Minibinder replacements against an MmcQ/YjbR family protein, round by round

Target, MmcQ/YjbR family DNA-binding protein from Rikenellaceae: MDILDLREYVLSLPRAEETTPFDDATIVYKIAGKWFMVVDVEDLSHIVIHHPVERGIALRDEWREIVPAWHFNKRYWSSVRLDGDLPEAVVRELIRESYIFTIRHNVTPKARREELLRGAEIVAN
Starting binder: RRPETPEEWAAYEAEAKEAILAALREAGIEVNPELYPPDSPEFTFGLYYAVEKLGSPRARELFRRAQ

This is the structural model for those sequences.
């Protein structure tokens, strides 16, 4: 699974920003200033993504490639290995889920959160 | 000594945030203090970065205290 293809996908998410908040080796993808995906360019075999607590438990139970994220709140963050058997479609969906979860739970005020969800074509149905 | 009460944890978190921000500023890294609340990725990853990448003795002491 190619990290450059995933980079193209994550940057296709509306208003996603690629940043280097510490140095050029730690790439942080943000929505409205909030972290939703992290890449260490010195280890391109995994990414770090954001999720609800119950979702993280389920993901780690289902996929051996998904483990609690080092140096993050392990209840809400997981490391996803890209060099195993995890289908790329699953990884892309996890990135999209991370982006949505981050908007819903970290972006304020409510009006900004709703605006971002409309731009992402995410409507409660 | 590991914090035990909510008040001790709040004091610890304030002290750790200051150590992270100081280490980042000393390294010439632009910081926004409003982005470092406890449980944020800025705080948790920032503490790791201050300890392992910047070698901050103060950050290392604070990390050990929370063990």
């Amino acid at each position: 699974m190619d990290i450059l293809d995933l980079r193209e996908y994550v940057l296709s998410l509306p208003r996603a920003e690629e940043t280097t908040p510490f140095d050029d080796a730690t790439i942080v993808y943000k929505i409205a200033g909030k972290w939703f995906m992290v890449v260490d360019v010195e280890d391109l075999s995994h990414i770090v993504i954001h999720h609800p607590v119950e979702r993280g438990i389920a993901l780690r139970d289902e996929w051996r490639e998904i483990v609690p994220a080092w140096h993050f709140n392990k209840r809400y963050w997981s490391s996803v290995r890209l060099d195993g058997d995890l289908p790329e479609a699953v990884v892309r969906e996890l990135i999209r889920e991370s982006y949505i979860f981050t908007i819903r739970h970290n972006v304020t005020p409510k009006a900004r959160r709703e605006e971002l969800l409309r731009g992402a074509e995410i409507v409660a149905n | 000594r590991r914090p035990e009460t909510p008040e001790e944890w709040a004091a610890y978190e304030a002290e750790a945030k200051e150590a992270i921000l100081a280490a980042l500023r000393e390294a010439g890294i632009e910081v926004n203090p409003e982005l470092y609340p406890p449980d944020s990725p800025e705080f948790t990853f920032g503490l790791y970065y201050a300890v392992e990448k910047l070698g901050s003795p103060r950050a290392r002491e604070l990390f050990r205290r929370a063990q």
Every structure and every verdict on binding given here comes from a computer's prediction, not from a laboratory measurement.

1. Round 1 takes the starting binder as the reference and makes one replacement, Glu13 to Tyr, in the binder's first helix. Glu13 has no steady contact with the target. What does a large aromatic ring do in place of a negative charge here?
Prediction: predicted binding is about unchanged, and the reference stays as it is. Tyr13 also finds no steady partner on the target, which probably explains why so large a change in side chain matters so little.

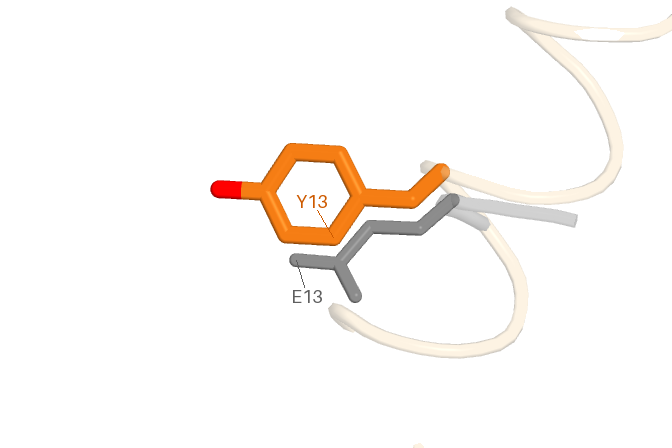
Close-up of Glu13 to Tyr, with the old side chain gray and the new one orange; target residues are blue in these views, but none is close enough to be drawn here. Dashes in these pictures mark polar contacts in a single prediction; the text follows the consensus of the predictions, so the two can differ.

2. Two replacements come together in round 2: Glu30 to Gln, in the loop between the binder's helices, and Leu47 to Phe, in its second helix. Neither old residue holds a steady contact with the target. Does the pair change anything?
Prediction: stronger predicted binding, so the double variant becomes the reference. Gln30 now just grazes the target's Pro21, while Phe47 still touches nothing steadily. Losing a negative charge at position 30 may help, but the two replacements are not separated here, and such a faint contact explains little.

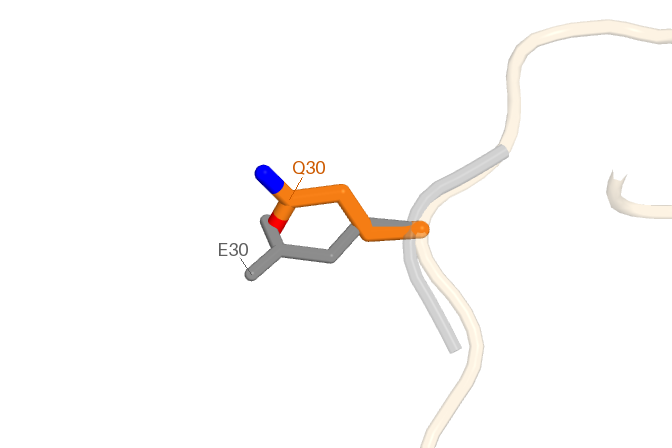
Close-up of Glu30 to Gln, with no target residue close enough to be drawn.

3. Round 3 turns to the second helix, with Glu42 to Tyr and Tyr48 to Gln. Glu42 hydrogen-bonds to the target's Trp35 and lies against it; Tyr48 rests on the target's His71. Can an aromatic ring and an amide take over these jobs?
Prediction: predicted binding is far weaker, and the reference is kept. The model no longer places the binder with confidence, so no new contacts can be trusted. A likely reason is that the charged partner of Trp35 and the aromatic partner of His71 vanish together; the round cannot say which loss matters more.

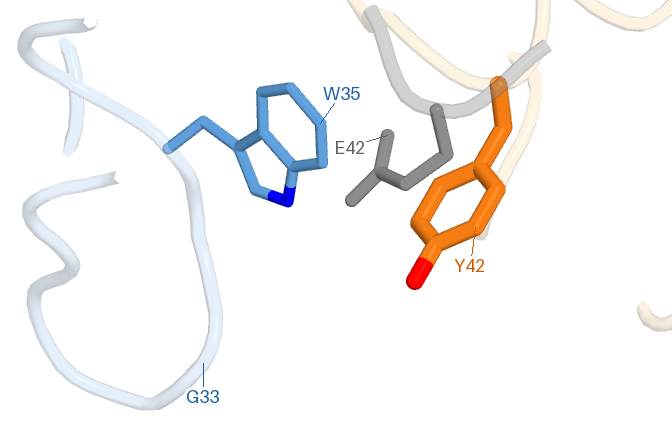
Close-up of Glu42 to Tyr, with the target's Gly33 and Trp35.

4. What if only Tyr48 changes? Round 4 makes the single replacement Tyr48 to Asn, removing the ring that sits on the target's His71 and leaving a short, polar side chain.
Prediction: far weaker predicted binding, with the reference unchanged. The binder again loses a dependable placement. Because this replacement stands alone, the result can be assigned to position 48: the small amide probably cannot replace the broad aromatic surface that tyrosine offers to His71.

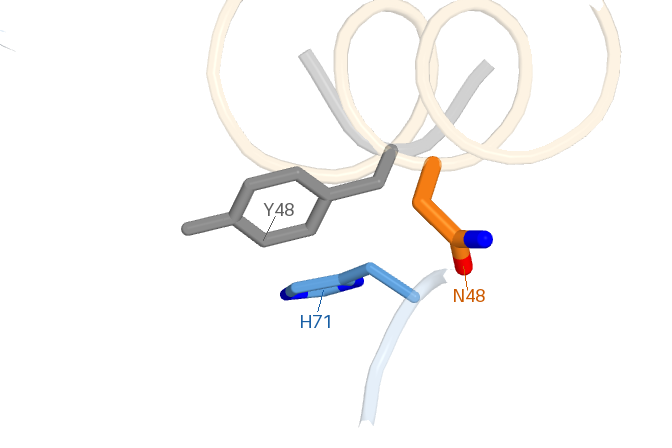
Close-up of Tyr48 to Asn, with the target's His71.

5. Round 5 pairs Glu42 to Arg with Tyr49 to Phe, both in the second helix. Glu42 bonds to and packs against the target's Trp35. Tyr49 lies on the target's Phe22 and Asp23 and also hydrogen-bonds to Asp23. How does the interface take a reversed charge and a missing hydroxyl?
Prediction: the pair gives far weaker predicted binding, and the reference carries on. No reliable docked arrangement emerges. Arginine reverses the charge beside Trp35, and phenylalanine has no hydroxyl with which to bond to Asp23; either could contribute, and the round does not tell them apart.

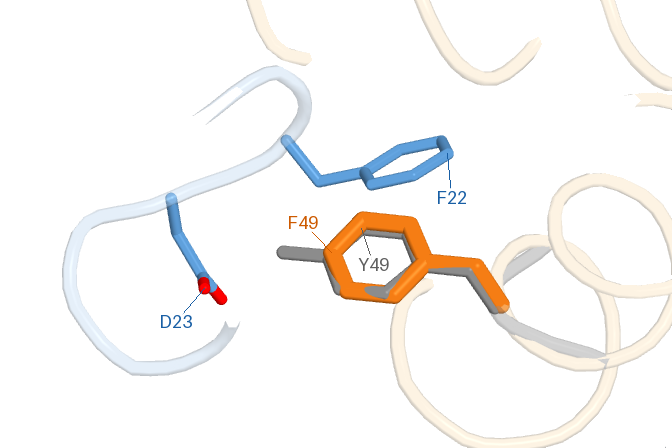
Close-up of Tyr49 to Phe, with the variant laid onto the earlier design's pose and the target's Phe22 and Asp23 shown.

6. In round 6 the replacements are Gln30 to Phe, in the loop, and Glu42 to Ile, in the second helix. Gln30 only brushes the target's Pro21, whereas Glu42 both bonds to and packs on Trp35. Can greasy side chains serve at both places?
Prediction: predicted binding drops to far weaker, so the reference remains. The modelled position of the binder is not trustworthy. Isoleucine cannot make the hydrogen bond that glutamate gives Trp35, which is a plausible cause, though the phenylalanine at position 30 may share the blame.

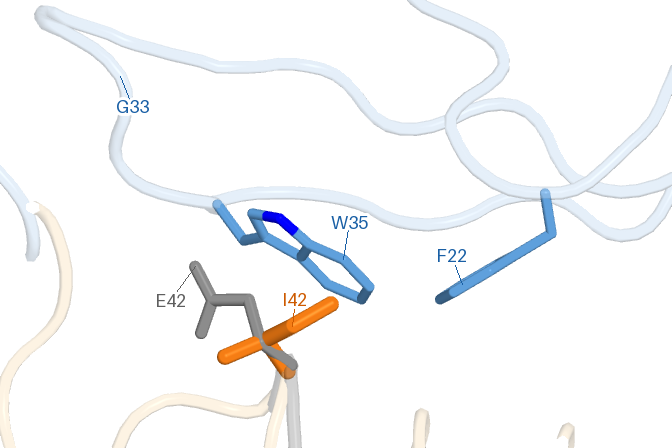
Close-up of Glu42 to Ile, with the target's Phe22, Gly33 and Trp35.

7. Round 7 alters two binder loops: Glu4 to Arg, just before the first helix, and Asn32 to Ile, between the helices. Neither Glu4 nor Asn32 touches the target steadily. Can positions without contacts still count?
Prediction: stronger predicted binding, and this double variant is the new reference. Arg4 and Ile32 make no steady contact either, but the binder's Pro33, next door to Ile32, now packs on the target's Phe22. The greasier neighbor may help settle the loop there; the share owed to each replacement stays unknown.

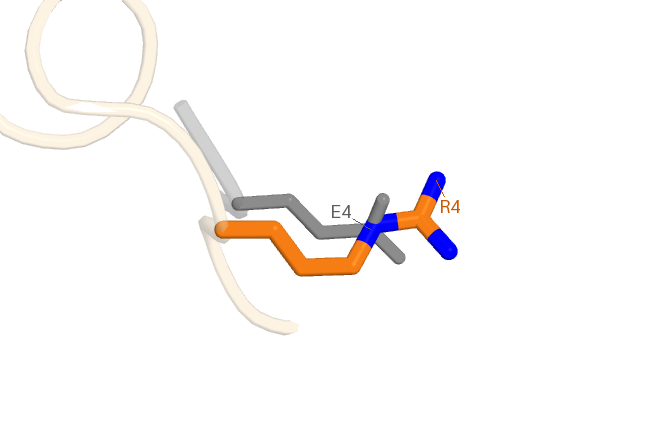
Close-up of Glu4 to Arg, with no target residue close enough to be drawn.

8. Asp39 to Thr and Glu42 to Met are the replacements of round 8. Asp39, in the loop leading to the second helix, hydrogen-bonds to the target's Asn73; Glu42 bonds to and covers Trp35. What happens when both acids go?
Prediction: far weaker predicted binding; the reference does not move. The model offers no placement worth reading in detail. Both new side chains lack a negative charge, so two polar links to the target are probably lost at once, with no way to weigh one against the other.

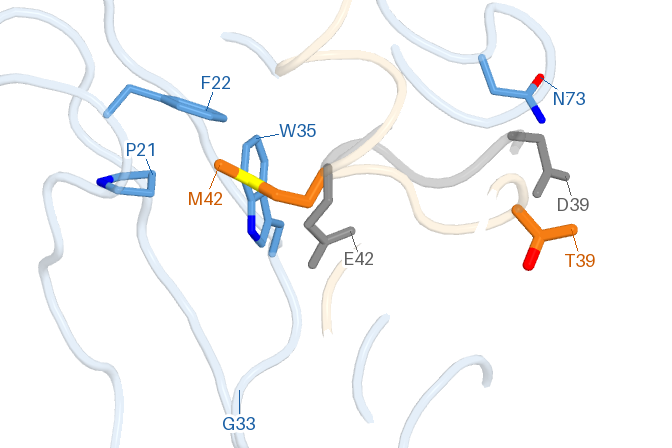
Close-up of Glu42 to Met and Asp39 to Thr, with the variant laid onto the earlier design's pose and the target's Pro21, Phe22, Gly33, Trp35 and Asn73 shown.

9. Round 9 looks at Asp39 alone, as Asp39 to Asn. The size hardly changes, but the negative charge that accompanies the hydrogen bond to the target's Asn73 is gone. Is an amide good enough?
Prediction: predicted binding is weaker, though not drastically so, and the reference is retained. Asn39 only skims Asn73, and the binder's Pro33 lets go of the target's Phe22. Since the two side chains are so alike in size, the missing charge is the likely reason.

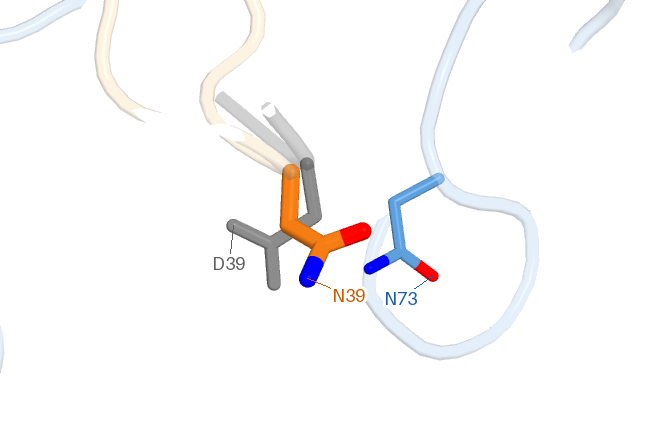
Close-up of Asp39 to Asn, with the target's Asn73.

10. Two binder residues that pack on the target's Phe22 change in round 10: Leu24 to Phe, in the first helix, and Pro33 to Val, in the loop. Do other greasy side chains hold Phe22 equally well?
Prediction: the outcome is far weaker predicted binding, and the reference stands. The binder's placement becomes uncertain. All four side chains are nonpolar, so greasiness alone seems not to be enough; size and shape around Phe22 probably matter too, but the pair leaves open which position is the stricter.

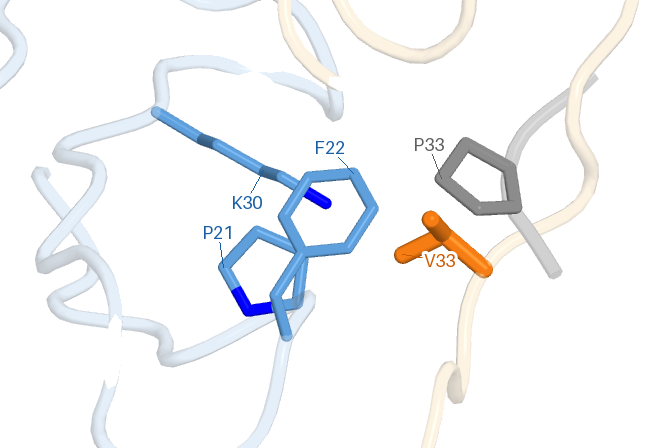
Close-up of Pro33 to Val, with the target's Pro21, Phe22 and Lys30.

11. Round 11 makes the single replacement Leu35 to Asp, in the loop between the helices. Leu35 has no steady contact with the target. What does a negative charge do in place of a greasy side chain?
Prediction: predicted binding is stronger, and the Asp35 variant becomes the reference. Asp35 touches nothing on the target. Elsewhere, the binder's Thr44 now packs on the target's Phe72 but gives up its hydrogen bond to the backbone of His71, and Pro33 leaves Phe22. These mixed changes do not explain the gain; a charged side chain may simply suit this loop better.

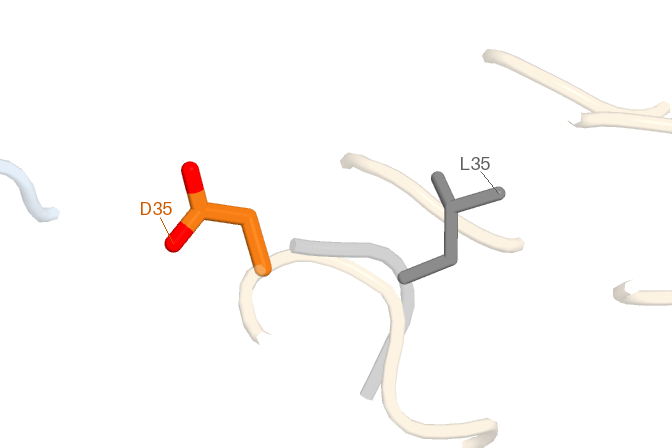
Close-up of Leu35 to Asp, with the old binder laid onto the new pose and no target residue close enough to be drawn.

12. Gln30 to Glu, the only replacement in round 12, puts the starting residue back at loop position 30. In the present reference, Gln30 has no steady contact with the target. Does restoring the charge matter?
Prediction: far weaker predicted binding, and the reference keeps Gln30. Glu30 makes no steady contact. Thr44 regains its hydrogen bond to the backbone of the target's His71 but loses its packing on Phe72. The negative charge is probably unwelcome in this loop, although the contacts do not account for so large a drop.

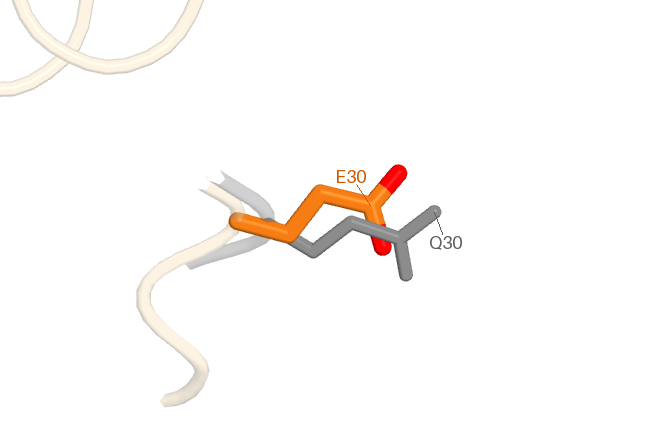
Close-up of Gln30 to Glu, with no target residue close enough to be drawn.

13. Round 13 joins Ile29 to Leu, in the loop, with Thr44 to Tyr, in the second helix. Ile29 packs on the target's Phe22 and Thr44 on its Phe72. Do a reshaped greasy side chain and a much larger one do better?
Prediction: predicted binding is far weaker, and the reference holds. Yet the contacts look richer: Leu29 stays on Phe22, Tyr44 reaches Phe72 and Asn73, and the binder's Val31 and Ile32 pick up Pro21 and Phe22. Tyrosine's bulk at position 44 may carry a cost, but the contacts do not show one.

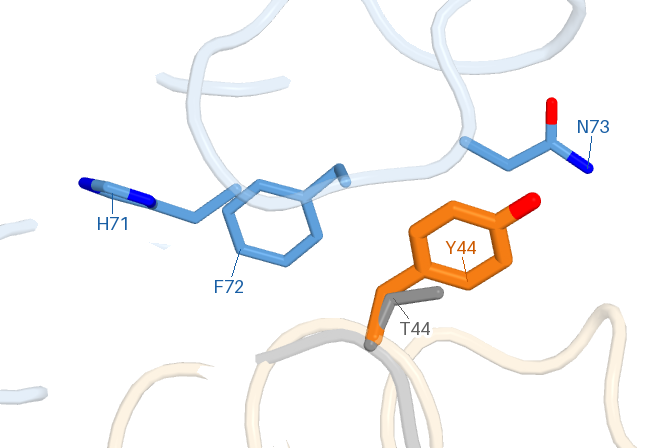
Close-up of Thr44 to Tyr, with the target's His71, Phe72 and Asn73.

14. Thr44 to Met and Phe45 to Gln sit side by side in the second helix in round 14. Thr44 packs on the target's Phe72. Phe45 covers Phe22, Thr26, Trp35 and Phe72, and its backbone hydrogen-bonds to the backbone of His71. Can the neighbors trade characters, one greasier and one more polar?
Prediction: far weaker predicted binding, with no change of reference. Met44 spreads over His71, Phe72 and Asn73. Gln45 keeps Phe22, Trp35 and Phe72 but loses Thr26, and its side chain now bonds to the backbone of His71. A polar amide probably suits this greasy pocket less well than an aromatic ring, though Met44 may also play a part.

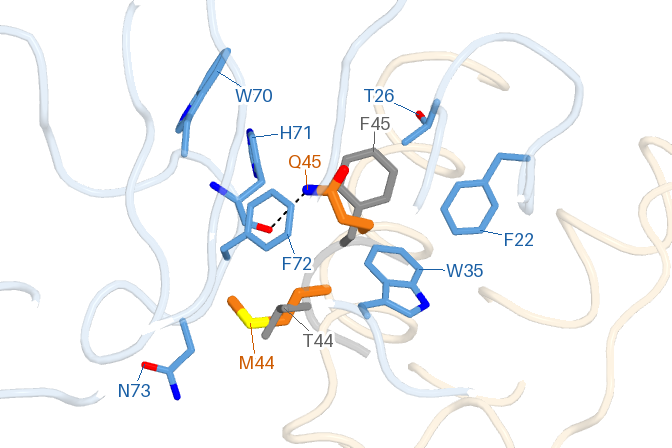
Close-up of Phe45 to Gln and Thr44 to Met, with the target's Phe22, Thr26, Trp35, Trp70, His71, Phe72 and Asn73.

15. Round 15 changes two loop residues, Ile29 to Val and Tyr36 to Trp. Ile29 packs on the target's Phe22, which Tyr36 merely grazes. Does trimming one side chain while enlarging the other suit the site?
Prediction: this pair earns far weaker predicted binding, so the reference continues. Val29 still packs on Phe22, but Trp36 has no steady contact. Thr44 exchanges its packing on Phe72 for a hydrogen bond to the backbone of His71. Valine's smaller size may cost something, but these modest shifts do not explain the scale of the loss.

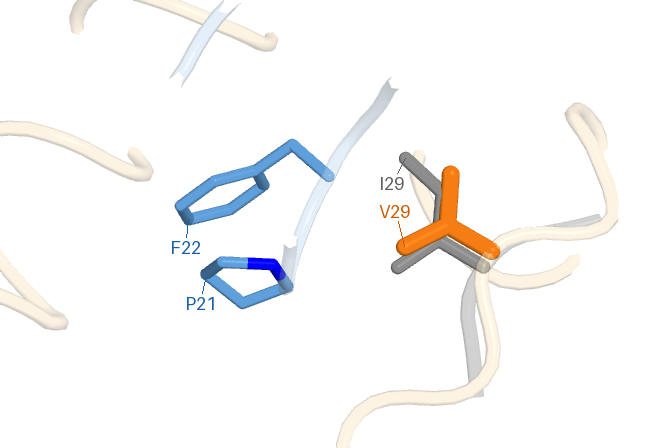
Close-up of Ile29 to Val, with the target's Pro21 and Phe22.

16. The replacements in round 16 are Tyr36 to Gln, in the loop, and Tyr49 to His, in the second helix. Tyr36 lightly touches the target's Phe22; Tyr49 packs on Phe22 and Asp23 and hydrogen-bonds to Asp23. Are smaller, more polar side chains acceptable?
Prediction: far weaker predicted binding, and the reference is untouched. The docked arrangement is no longer dependable. Histidine has a smaller ring and no hydroxyl, so it may be a poor stand-in at position 49, but the change at position 36 could also contribute.

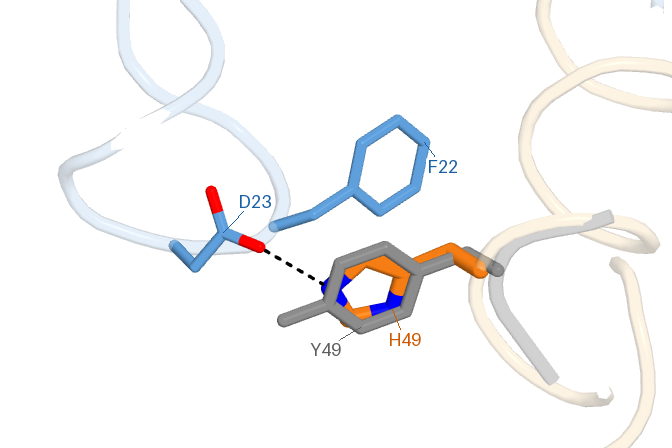
Close-up of Tyr49 to His, with the target's Phe22 and Asp23.

17. Round 17 combines Phe45 to Gln with Tyr49 to Glu. Phe45 fills the greasy patch of Phe22, Thr26, Trp35 and Phe72 on the target, with a backbone bond to His71; Tyr49 packs on Phe22 and Asp23 and bonds to Asp23. Can two polar side chains replace two aromatic ones?
Prediction: predicted binding turns out far weaker, leaving the reference in place. The model cannot settle on a pose. Two rings are lost, and Glu49 would bring a negative charge toward the negatively charged Asp23, a likely source of repulsion; the separate effects remain unknown.

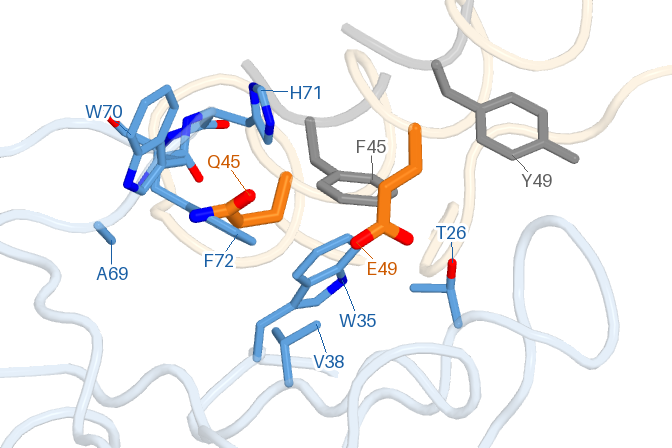
Close-up of Phe45 to Gln and Tyr49 to Glu, with the variant laid onto the earlier design's pose and the target's Thr26, Trp35, Val38, Ala69, Trp70, His71 and Phe72 shown.

18. What does one small extension of a greasy side chain do away from the contacts? Round 18 makes the single replacement Val51 to Ile, in the second helix, where Val51 has no steady contact with the target.
Prediction: far weaker predicted binding; the reference keeps Val51. Ile51 does not touch the target steadily either, and Thr44 even gains a hydrogen bond to the backbone of His71. The contacts give no reason for the loss. The extra bulk might disturb the binder itself, but that is only a guess.

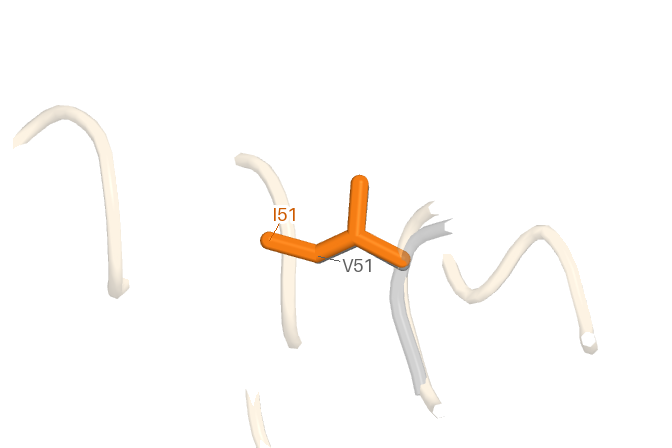
Close-up of Val51 to Ile, with no target residue close enough to be drawn.

19. Round 19 replaces Phe45 with Val and Tyr49 with Lys. The old pair covers the target's Phe22, Thr26, Trp35, Phe72 and Asp23, with hydrogen bonds from Tyr49 to Asp23 and between the backbones of Phe45 and His71. Can a smaller greasy side chain and a positive charge do the same work?
Prediction: predicted binding is far weaker, and the reference stays. The binder's position cannot be modelled reliably. Lysine's charge is opposite to that of Asp23, yet this does not rescue the pair; the loss of both aromatic rings is a plausible reason.

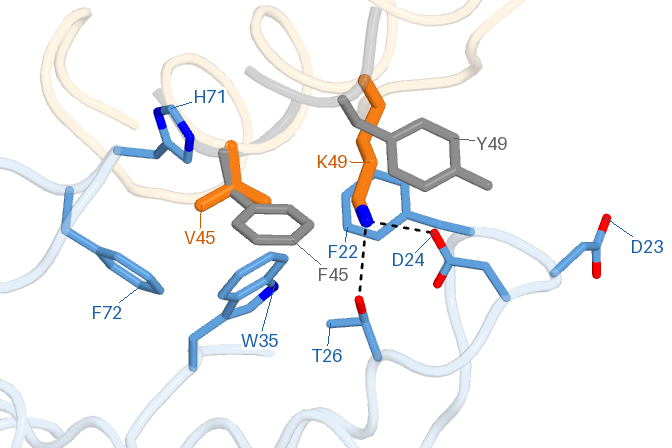
Close-up of Phe45 to Val and Tyr49 to Lys, with the target's Phe22, Asp23, Asp24, Thr26, Trp35, His71 and Phe72.

The best design overall is the one from round 11, which carries Arg4, Gln30, Ile32, Asp35 and Phe47. Its predicted binding is far stronger than that of the starting binder, and its modelled interface is confident.
Final binder: RRPRTPEEWAAYEAEAKEAILAALREAGIQVIPEDYPPDSPEFTFGFYYAVEKLGSPRARELFRRAQ

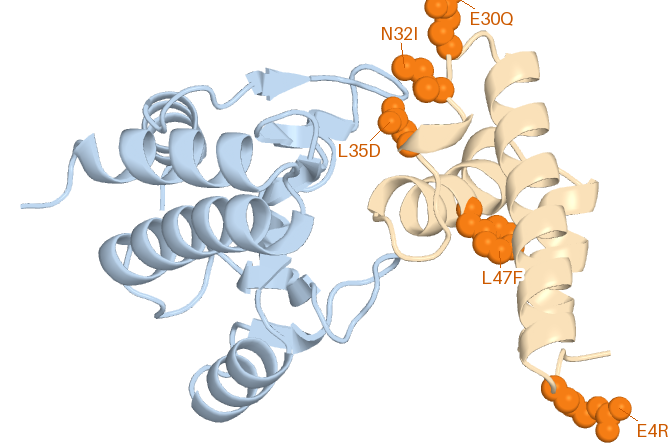
The whole final complex, with the target pale blue, the binder pale orange, and the side chains that differ from the start shown as orange spheres.

What does this target want from a binder? The predictions favor a second helix that presents aromatic and acidic side chains to a greasy surface. Phe45 sits at the center, against Phe22, Thr26, Trp35 and Phe72; glutamine and valine there both appear only in losing pairs, so a large aromatic ring is favored but not proven by itself. Tyr48 should stay aromatic for His71, a lesson the lone change to asparagine supports most directly. Tyr49 offers both a ring for Phe22 and a hydrogen bond to Asp23; phenylalanine, histidine, glutamate and lysine all fail there, each alongside another replacement.

Acids are favored at two positions. Glu42 serves Trp35, and tyrosine, arginine, isoleucine and methionine all lose in its place, though never tested alone. Asp39 serves Asn73, and even the close match asparagine is predicted to be weaker. Pro41 packs on Trp35, Phe72 and Trp77 and was never varied, so keeping it is the cautious choice.

Around Phe22, the predictions favor keeping Leu24 and Ile29 as they are, since other greasy side chains appear only in losing pairs. Thr44 likewise looks best left small, with the same doubt.

Positions without steady contacts deserve care too. Gln30 is favored over a negative charge, Asp35 over leucine, and Val51 over isoleucine, each shown by a single replacement, while position 13 tolerates change. Above all, avoid judging a replacement by its contacts alone: several variants keep or gain contacts and are still predicted to bind far more weakly.